An exposed tryptophan stood in the middle of the binding site on this target, a HEAT repeat domain-containing protein from Planctomycetia. The binder was a helical minibinder of 85 residues. All structures and effects on binding described here were computed by modelling, and none was measured.

Target sequence: MDAMDENSLAKWVKYLSRGKGYASASCDFAELIWSDAVTQQQQIELLKTADANVRRAVAWAVSDLSRDNDAMRYLVNECFNDSDAGVRRNVWFAIRDTQCLSYDQKQQLVEKLGEEQDKVVLKLVHDVSSARQL

Starting binder sequence: MSEEEREILRELHEKAYFVGEVVAEARETKPPDYEEIMNEALEEIEKLLKKIEELSKKYPEIRPRLDKIHIYLEYIREIIEEDMQ

Folding the sequences together gives this model.
């Protein structure tokens, strides 16, 4: 599958930026991420620079695919304290379930987490922190 | 993964995310119909969890992804129940 051209990506970003009510668009966009039409580099750039609605969509798609790739590694290491609670929820799901991180690496991320107020994130972090090393 | 399985996951993800967003917004804004919104969210969560259980039996290949949606919905339910006692 060929990488998506910049104009098509910009249209998706604009559409996703509208926020609530566009959950179907987020799912369709996730398929573009899963198929590599939105490249790893594009995924990382969106996580760095896009608004929260777009970052949330990317975070979900990357977390759900759960492959050991550049976007996944960026997500778990750089987005665990994102300003948006929805992004953080997806990141901590990824941290909990990923095989890309060792037990010790996951515990280090728990130690790096600052103040957290979102109850879903807190439940996910508790799951990670209370896991036993096997 | 079949196209049918992909469409099932897309629909479930969309519905689960929508419930989570409705609950989060209501918790932030505290609208006059807060309790009604939360009761409707609980009903939708229960319906989705039952559907996930059925689909897990019919489509064992996508169970890991269904389990992720299941856990998310359980967390949202726990948050609502904690708020409403």
């Amino acid at each position: 599958m060929d990488a998506m051209d910049e104009n098509s990506l910009a249209k998706w970003v604009k559409y996703l930026s509208r926020g609530k009510g566009y959950a179907s668009a987020s799912c369709d966009f996730a398929e573009l991420i899963w198929s590599d039409a939105v490249t790893q580099q594009q995924q990382i750039e969106l996580l760095k620079t896009a608004d929260a609605n777009v970052r949330r969509a990317v975070a979900w798609a990357v977390s759900d695919l759960s492959r050991d790739n550049d976007a996944m590694r960026y997500l778990v290491n750089e987005c665990f304290n994102d300003s948006d609670a929805g992004v953080r929820r997806n990141v901590w799901f990824a941290i909990r379930d990923t095989q890309c991180l060792s037990y010790d690496q996951k515990q280090q991320l728990v130690e790096k987490l600052g103040e957290e107020q979102d109850k879903v994130v807190l439940k996910l972090v508790h799951d990670v922190s209370s896991a036993r090393q096997l | 993964m079949s196209e049918e399985e992909r469409e099932i996951l897309r629909e479930l993800h969309e519905k689960a995310y929508f419930v989570g967003e409705v609950v989060a917004e209501a918790r932030e804004t505290k609208p006059p119909d807060y309790e009604e919104i939360m009761n409707e969210a609980l009903e939708e969560i229960e319906k989705l969890l039952k559907k996930i259980e059925e689909l897990s039996k019919k489509y064992p290949e996508i169970r890991p992804r269904l389990d992720k949606i299941h856990i998310y919905l359980e967390y949202i339910r726990e948050i609502i129940e904690e708020d409403m006692q």

That tryptophan, the target's W60, touched H13 and Y17 of the binder's first helix, while binder R10 paired with target D28. The third helix laid K68, I71 and Y72 against target F93, and further along its E78, E82 and D83 met target lysines K119 and K123. Each trial mutated the parent sequence, meaning the best binder so far, and was compared with it.

Trial 1 introduced E74R in the third helix, and predicted affinity increased. Neither side chain made a steady contact with the target, so any benefit was probably indirect. Elsewhere, binder K68 gained hydrogen bonds to target N90 and the W60 backbone, and binder H13 switched its hydrogen bond from W60 to S26. E74R entered the parent sequence.

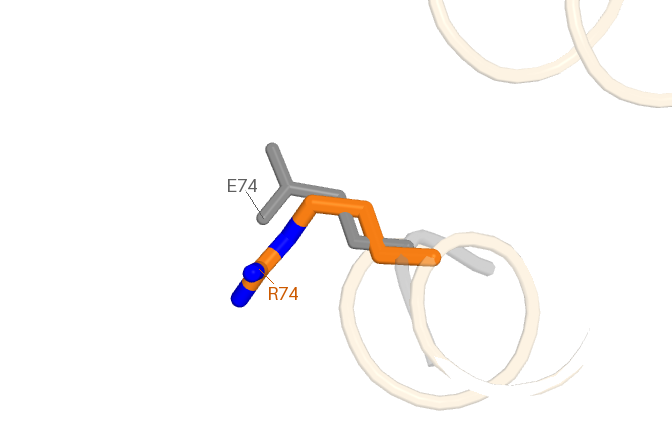
E74R, with no target residue near enough to draw; in the close-ups, old side chains are gray, new ones orange and target residues blue. In every panel, a dashed line is a polar contact in that particular model; a bond that most other predictions lack is treated as absent in the text.

With E78L in trial 2, predicted binding was much weaker. The glutamate had rested against target K123 and formed a salt bridge with it, whereas the leucine variant could not be placed reliably on the target. Leucine cannot pair with a lysine's charge, which may explain the loss.

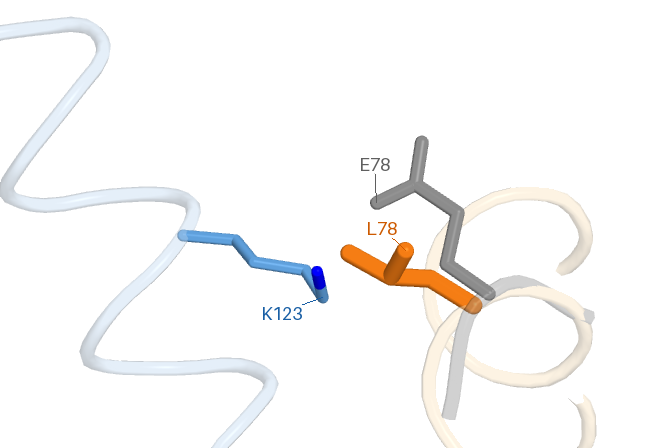
E78L beside target K123, with the variant overlaid on the earlier design's pose.

Trial 3 combined L9F/K68F/I79W and was far inferior by the score, with no dependable binding arrangement. Binder L9 had only grazed target C27, and I79 had leaned on K119. Binder K68 had lain against target W60 and F93 while hydrogen bonding to S63, N90 and the W60 backbone. Phenylalanine cannot supply those bonds, although any of the three bulky substitutions could have contributed.

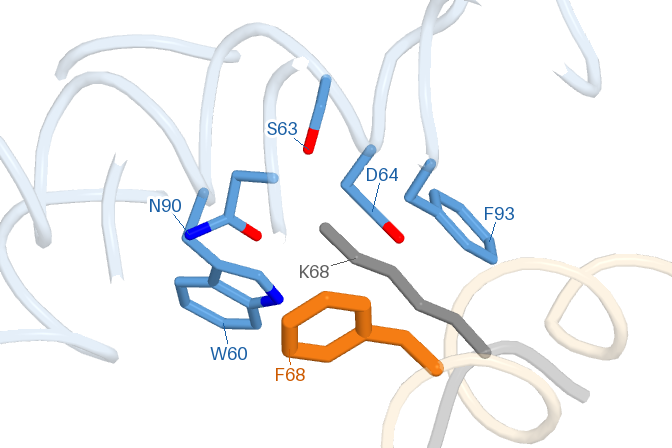
K68F among target W60, S63, D64, N90 and F93.

H13K, in trial 4, left predicted affinity essentially unchanged. Like the histidine, the lysine hydrogen bonded to target S26 and touched C27 and W60, though it lost contact with A23. Either side chain apparently could offer a donor along with some packing surface. The parent sequence kept its histidine.

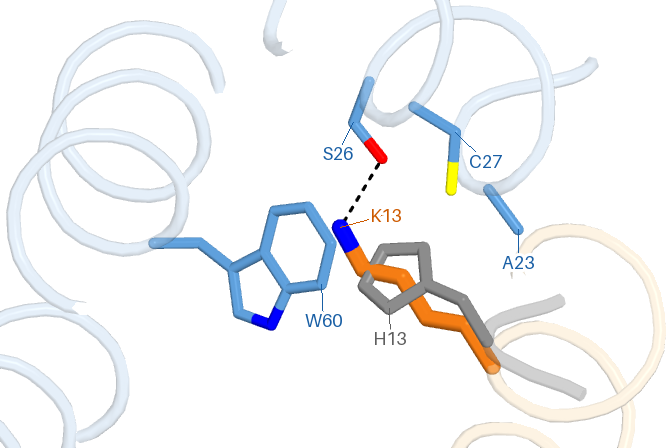
H13K with target A23, S26, C27 and W60.

In trial 5, K68H alone decreased predicted affinity sharply, and the model found no convincing pose. Lysine's long aliphatic stem had run past target W60 and F93, bringing its charged tip to several hydrogen bond acceptors. Histidine is shorter, stiffer and mostly neutral, and probably could not do both jobs.

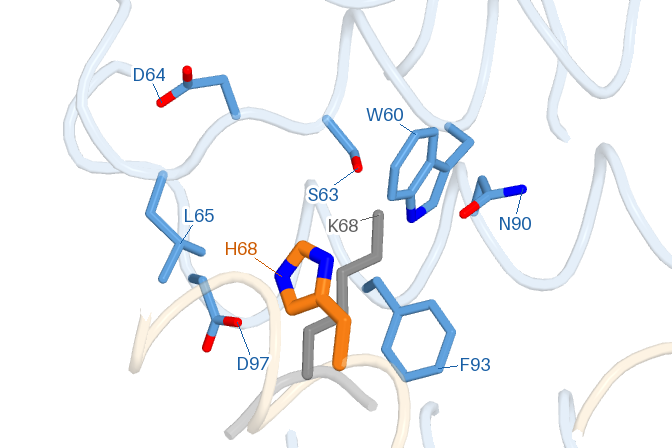
K68H surrounded by target W60, S63, D64, L65, N90, F93 and D97.

Trial 6 made R6K/E14S/I71V, and predicted binding stayed about the same. Binder K6 still touched target E31 but lacked the arginine's salt bridge. Serine at binder position 14 only brushed target A23 and S24, where glutamate had packed against A23, while valine at 71 kept target F93 and added R96. These positions seemed tolerant, although gains and losses may have cancelled. None of the mutations was retained.

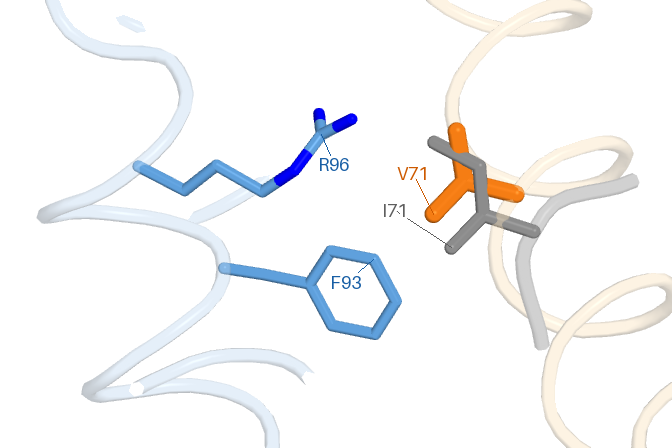
I71V next to target F93 and R96.

The mutations L9R/I71E/Y72F of trial 7 gave much weaker predicted binding and no trustworthy complex. Binder L9 had made only glancing contact with target C27, as had Y72 with R89 and F93, while I71 had packed against F93. Putting a carboxylate beside that aromatic ring was a plausible cost, but the trial did not separate it from the other changes.

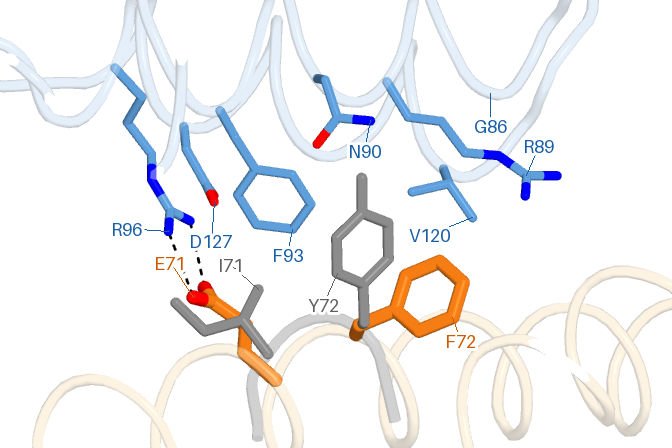
I71E and Y72F with target G86, R89, N90, F93, R96, V120 and D127.

Trial 8 tested Y75I, which was superior by the score. Isoleucine gave up the tyrosine's hydrogen bond to target D127 but kept its packing against V120, K123 and L124. Binder I71 also gained contact with target R96, and I79 with K123. A compact aliphatic side chain may have let the helix settle better on this largely nonpolar patch, and Y75I was carried forward.

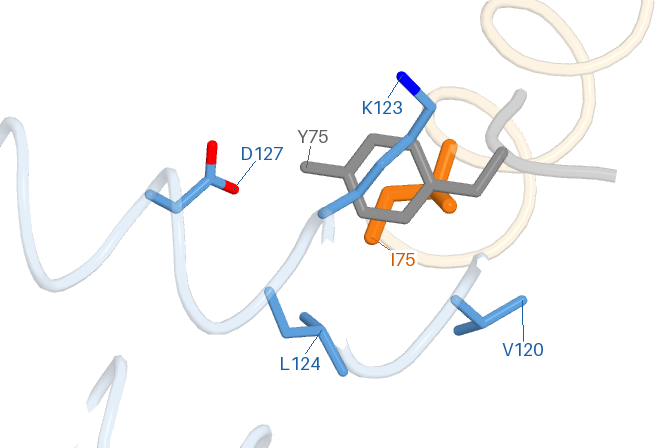
Y75I against target V120, K123, L124 and D127.

After M1Y/R6L/K68E in trial 9, predicted affinity decreased greatly and the binder's placement became uncertain. Binder M1 had touched target W34, and R6 had formed a salt bridge with E31. The K68E mutation put an acceptor where the target's S63 and W60 backbone had received hydrogen bonds from lysine. That mismatch was consistent with trial 5, though its share of the loss was not isolated.

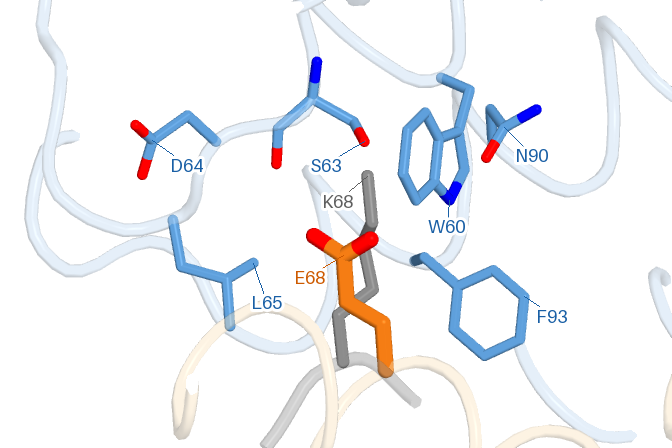
K68E amid target W60, S63, D64, L65, N90 and F93.

Trial 10 reversed a charge in the first helix with R10E, and predicted binding was far weaker. Arginine had hydrogen bonded to target S24, touched C27 and paired with D28. Glutamate lay against S24 and C27 but made neither polar interaction. Binder R6 took up a salt bridge with D28, while its packing on E31 and that of binder M1 on W34 disappeared. The acidic patch thus seemed to need a positive partner at position 10 itself.

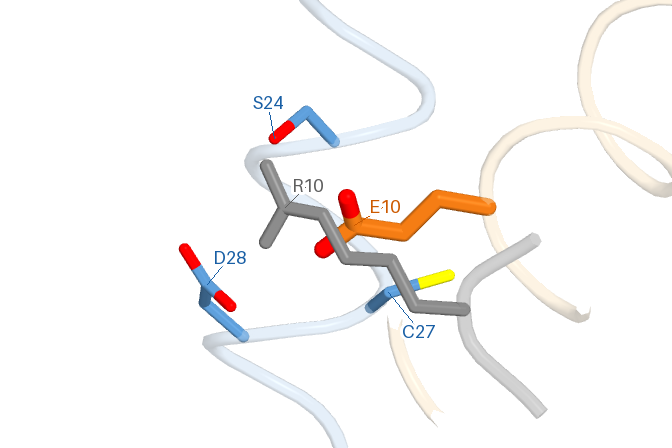
R10E near target S24, C27 and D28.

The E78R variant of trial 11 was inferior by the score. Arginine still lay along target K123 but exchanged that salt bridge for one with D127. The new pair may explain why the loss was smaller than with leucine, but a positive side chain beside K123 was apparently a poorer match than glutamate.

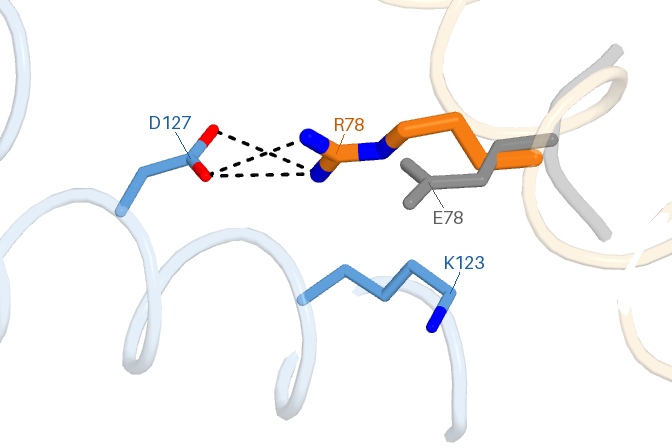
E78R with target K123 and D127.

Predicted affinity decreased steeply with I79E in trial 12, which yielded no reliable pose. Isoleucine had nestled against target K119, V120 and K123. Two nearby lysines might seem to invite an acid, but lysine is nonpolar along most of its length. This position probably needed to cover those stems and the valine with a hydrophobic surface.

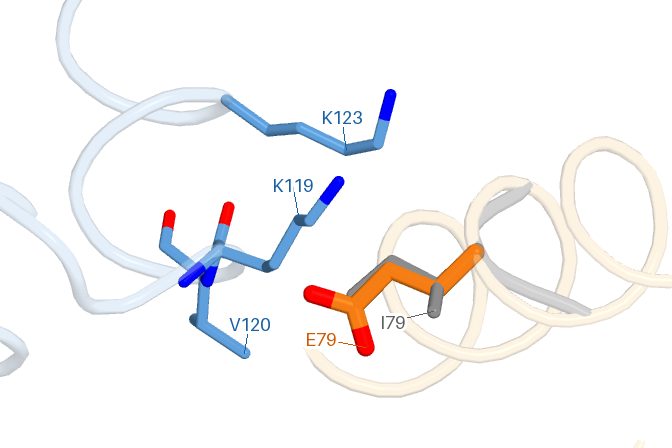
I79E beside target K119, V120 and K123, with the variant superimposed on the earlier design's pose.

For trial 13, R10H/I71M/I79V, predicted binding was much weaker, and the model could not settle on a complex. Histidine was unlikely to reproduce binder R10's salt bridge with target D28. Methionine changed the shape facing target F93 and R96, and valine offered less surface to K119, V120 and K123. All three mutations altered existing contacts, so no single cause could be assigned.

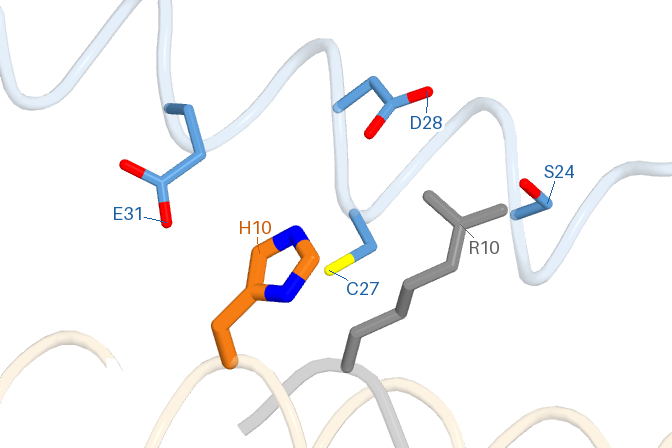
R10H with target S24, C27, D28 and E31.

Trial 14 brought together H13K/A24E/Y34F, and predicted affinity increased. Binder H13 had been hydrogen bonding to target W60 and the A23 backbone; lysine bonded to S26 instead and stayed against W60. Binder E24 formed a salt bridge with target R89 where alanine had made no steady contact, although it also came near the like charge of D118. Binder position 34, in the second helix, stayed off the interface. Since H13K had been neutral in an earlier parent sequence, the new salt bridge was a plausible but unproven source of the gain. All three mutations were kept.

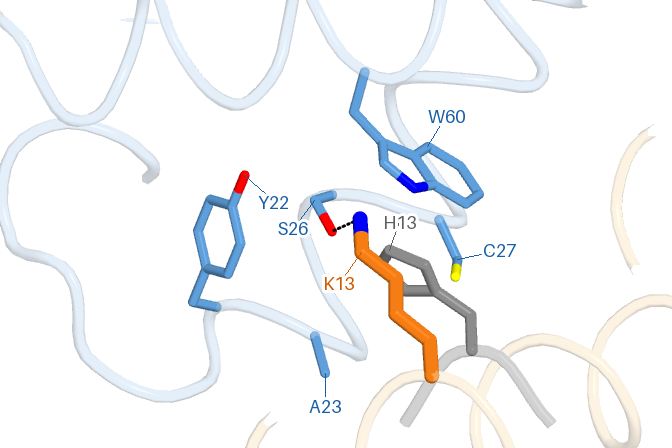
H13K with target Y22, A23, S26, C27 and W60.

Y72I made predicted binding weaker in trial 15. In this parent sequence the tyrosine had packed against target F93 and V120, whereas isoleucine held no lasting contact. The shorter side chain presumably could not span the gap, and new contacts elsewhere, including binder K68's hydrogen bond to target N90, did not make up for it.

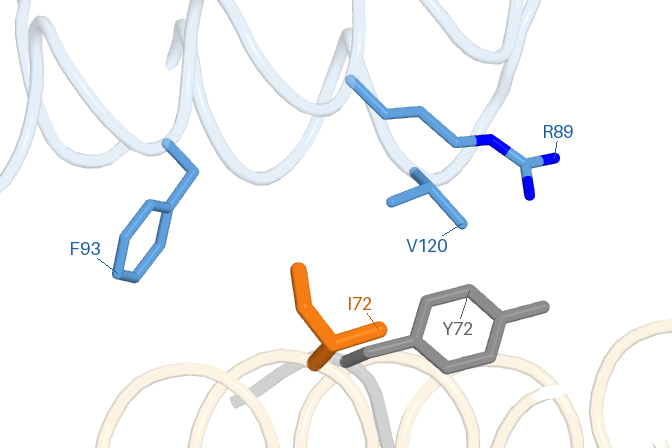
Y72I facing target R89, F93 and V120.

In trial 16, P64K/H70Y/I71T proved superior by the score. Threonine kept the isoleucine's packing against target F93 and added a hydrogen bond to R96. Binder K64 lost the proline's contact with target S66, and neither residue at binder position 70 engaged the target steadily. Salt bridges appeared from binder D67 to target R96 and from binder R74 to target D127, while binder Y72 left F93. The added polar pairing may have helped, as might removing a proline from the helix, but the effects were not separated. The trio joined the parent sequence.

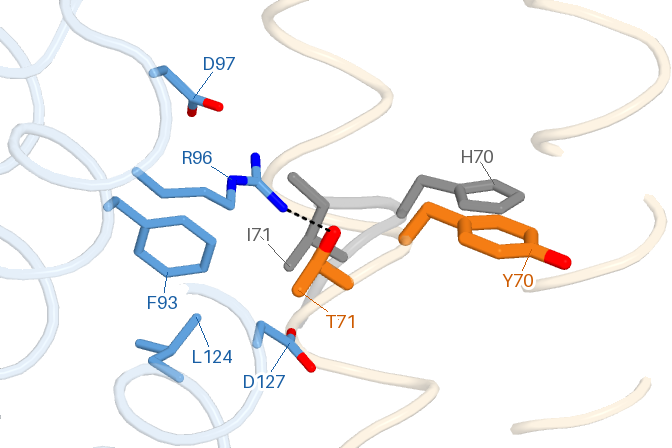
I71T and H70Y with target F93, R96, D97, L124 and D127.

Trial 17 applied E78L to this parent sequence, and predicted affinity decreased markedly. This time leucine was modelled against target K123, retaining the packing without the salt bridge. A new pair between binder D83 and target K119 did not compensate. As in trials 2 and 11, the negative charge appeared to be what position 78 required.

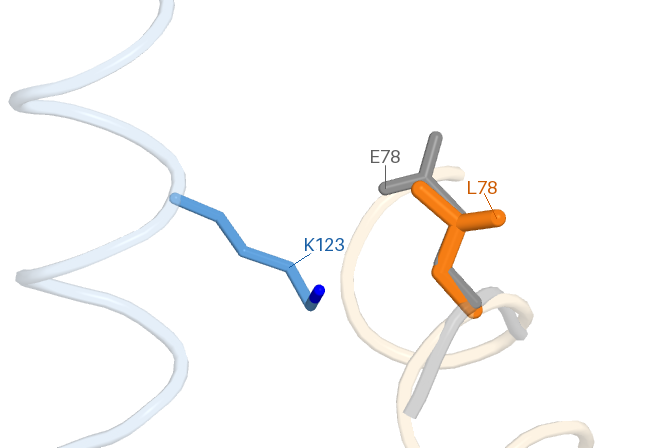
E78L alongside target K123.

Trial 18, L9Y/K68H/R74N, was far inferior by the score. Binder Y9 packed against target C27 and W60 and hydrogen bonded to W60, where leucine had made no steady contact. Binder H68 kept target F93 and bonded to D97, but lost the lysine's contacts with W60 and S63. Asparagine at binder position 74 gave up the salt bridge with target D127. Trial 5 made K68H a likely contributor, though the other mutations could also have mattered.

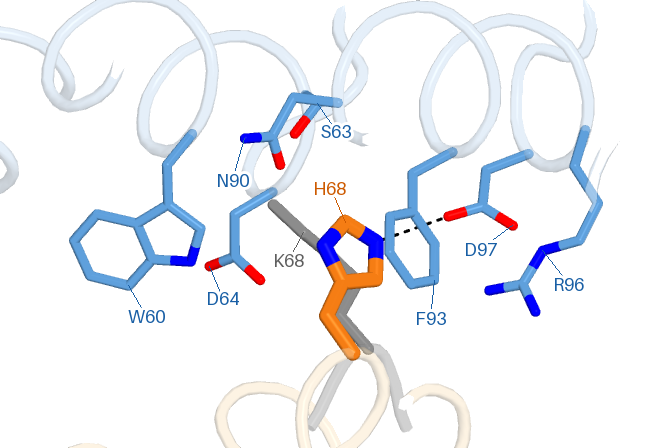
K68H among target W60, S63, D64, N90, F93, R96 and D97.

The best design overall was the one from trial 16, carrying H13K/A24E/Y34F/P64K/H70Y/I71T/E74R/Y75I. Its predicted binding was far stronger than that of the starting binder, and its interface was modelled with confidence.

Final binder sequence: MSEEEREILRELKEKAYFVGEVVEEARETKPPDFEEIMNEALEEIEKLLKKIEELSKKYPEIRKRLDKIYTYLRIIREIIEEDMQ

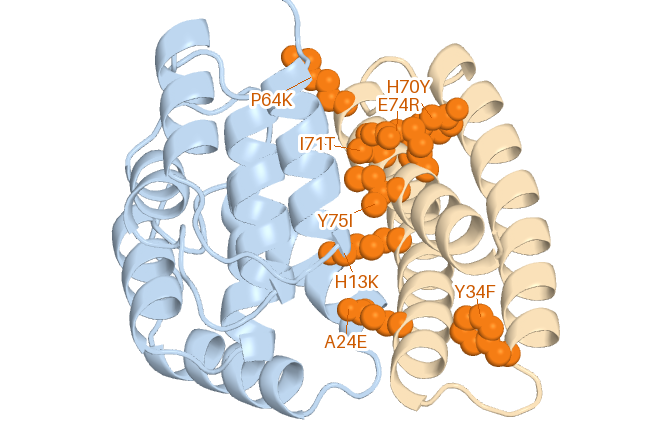
The whole final complex, with the target in pale blue, the binder in pale orange and side chains that differ from the start as orange spheres.

The predictions favored a binder built around a few specific charges: arginine at 10 for target D28 and S24, lysine at 68 to lie against target W60 and F93 and donate hydrogen bonds, and glutamate at 78 for target K123. They also favored hydrophobic cover for the patch around target V120, with isoleucine at binder positions 75 and 79 and the longer reach of tyrosine at 72.

Binder position 13 accepted histidine or lysine beside target W60, and 71 accepted isoleucine, valine or threonine against F93. Arginine at 74 was favored and eventually paired with target D127. Glutamate at 24, facing target R89, and threonine at 71, bonding to R96, belonged to improved designs, although neither was tested alone. The changes to avoid, according to the predictions, were replacing binder K68, reversing the charge at 10, removing or reversing it at 78, shortening 72 to isoleucine, and placing an acid at 79 merely because target lysines lay nearby.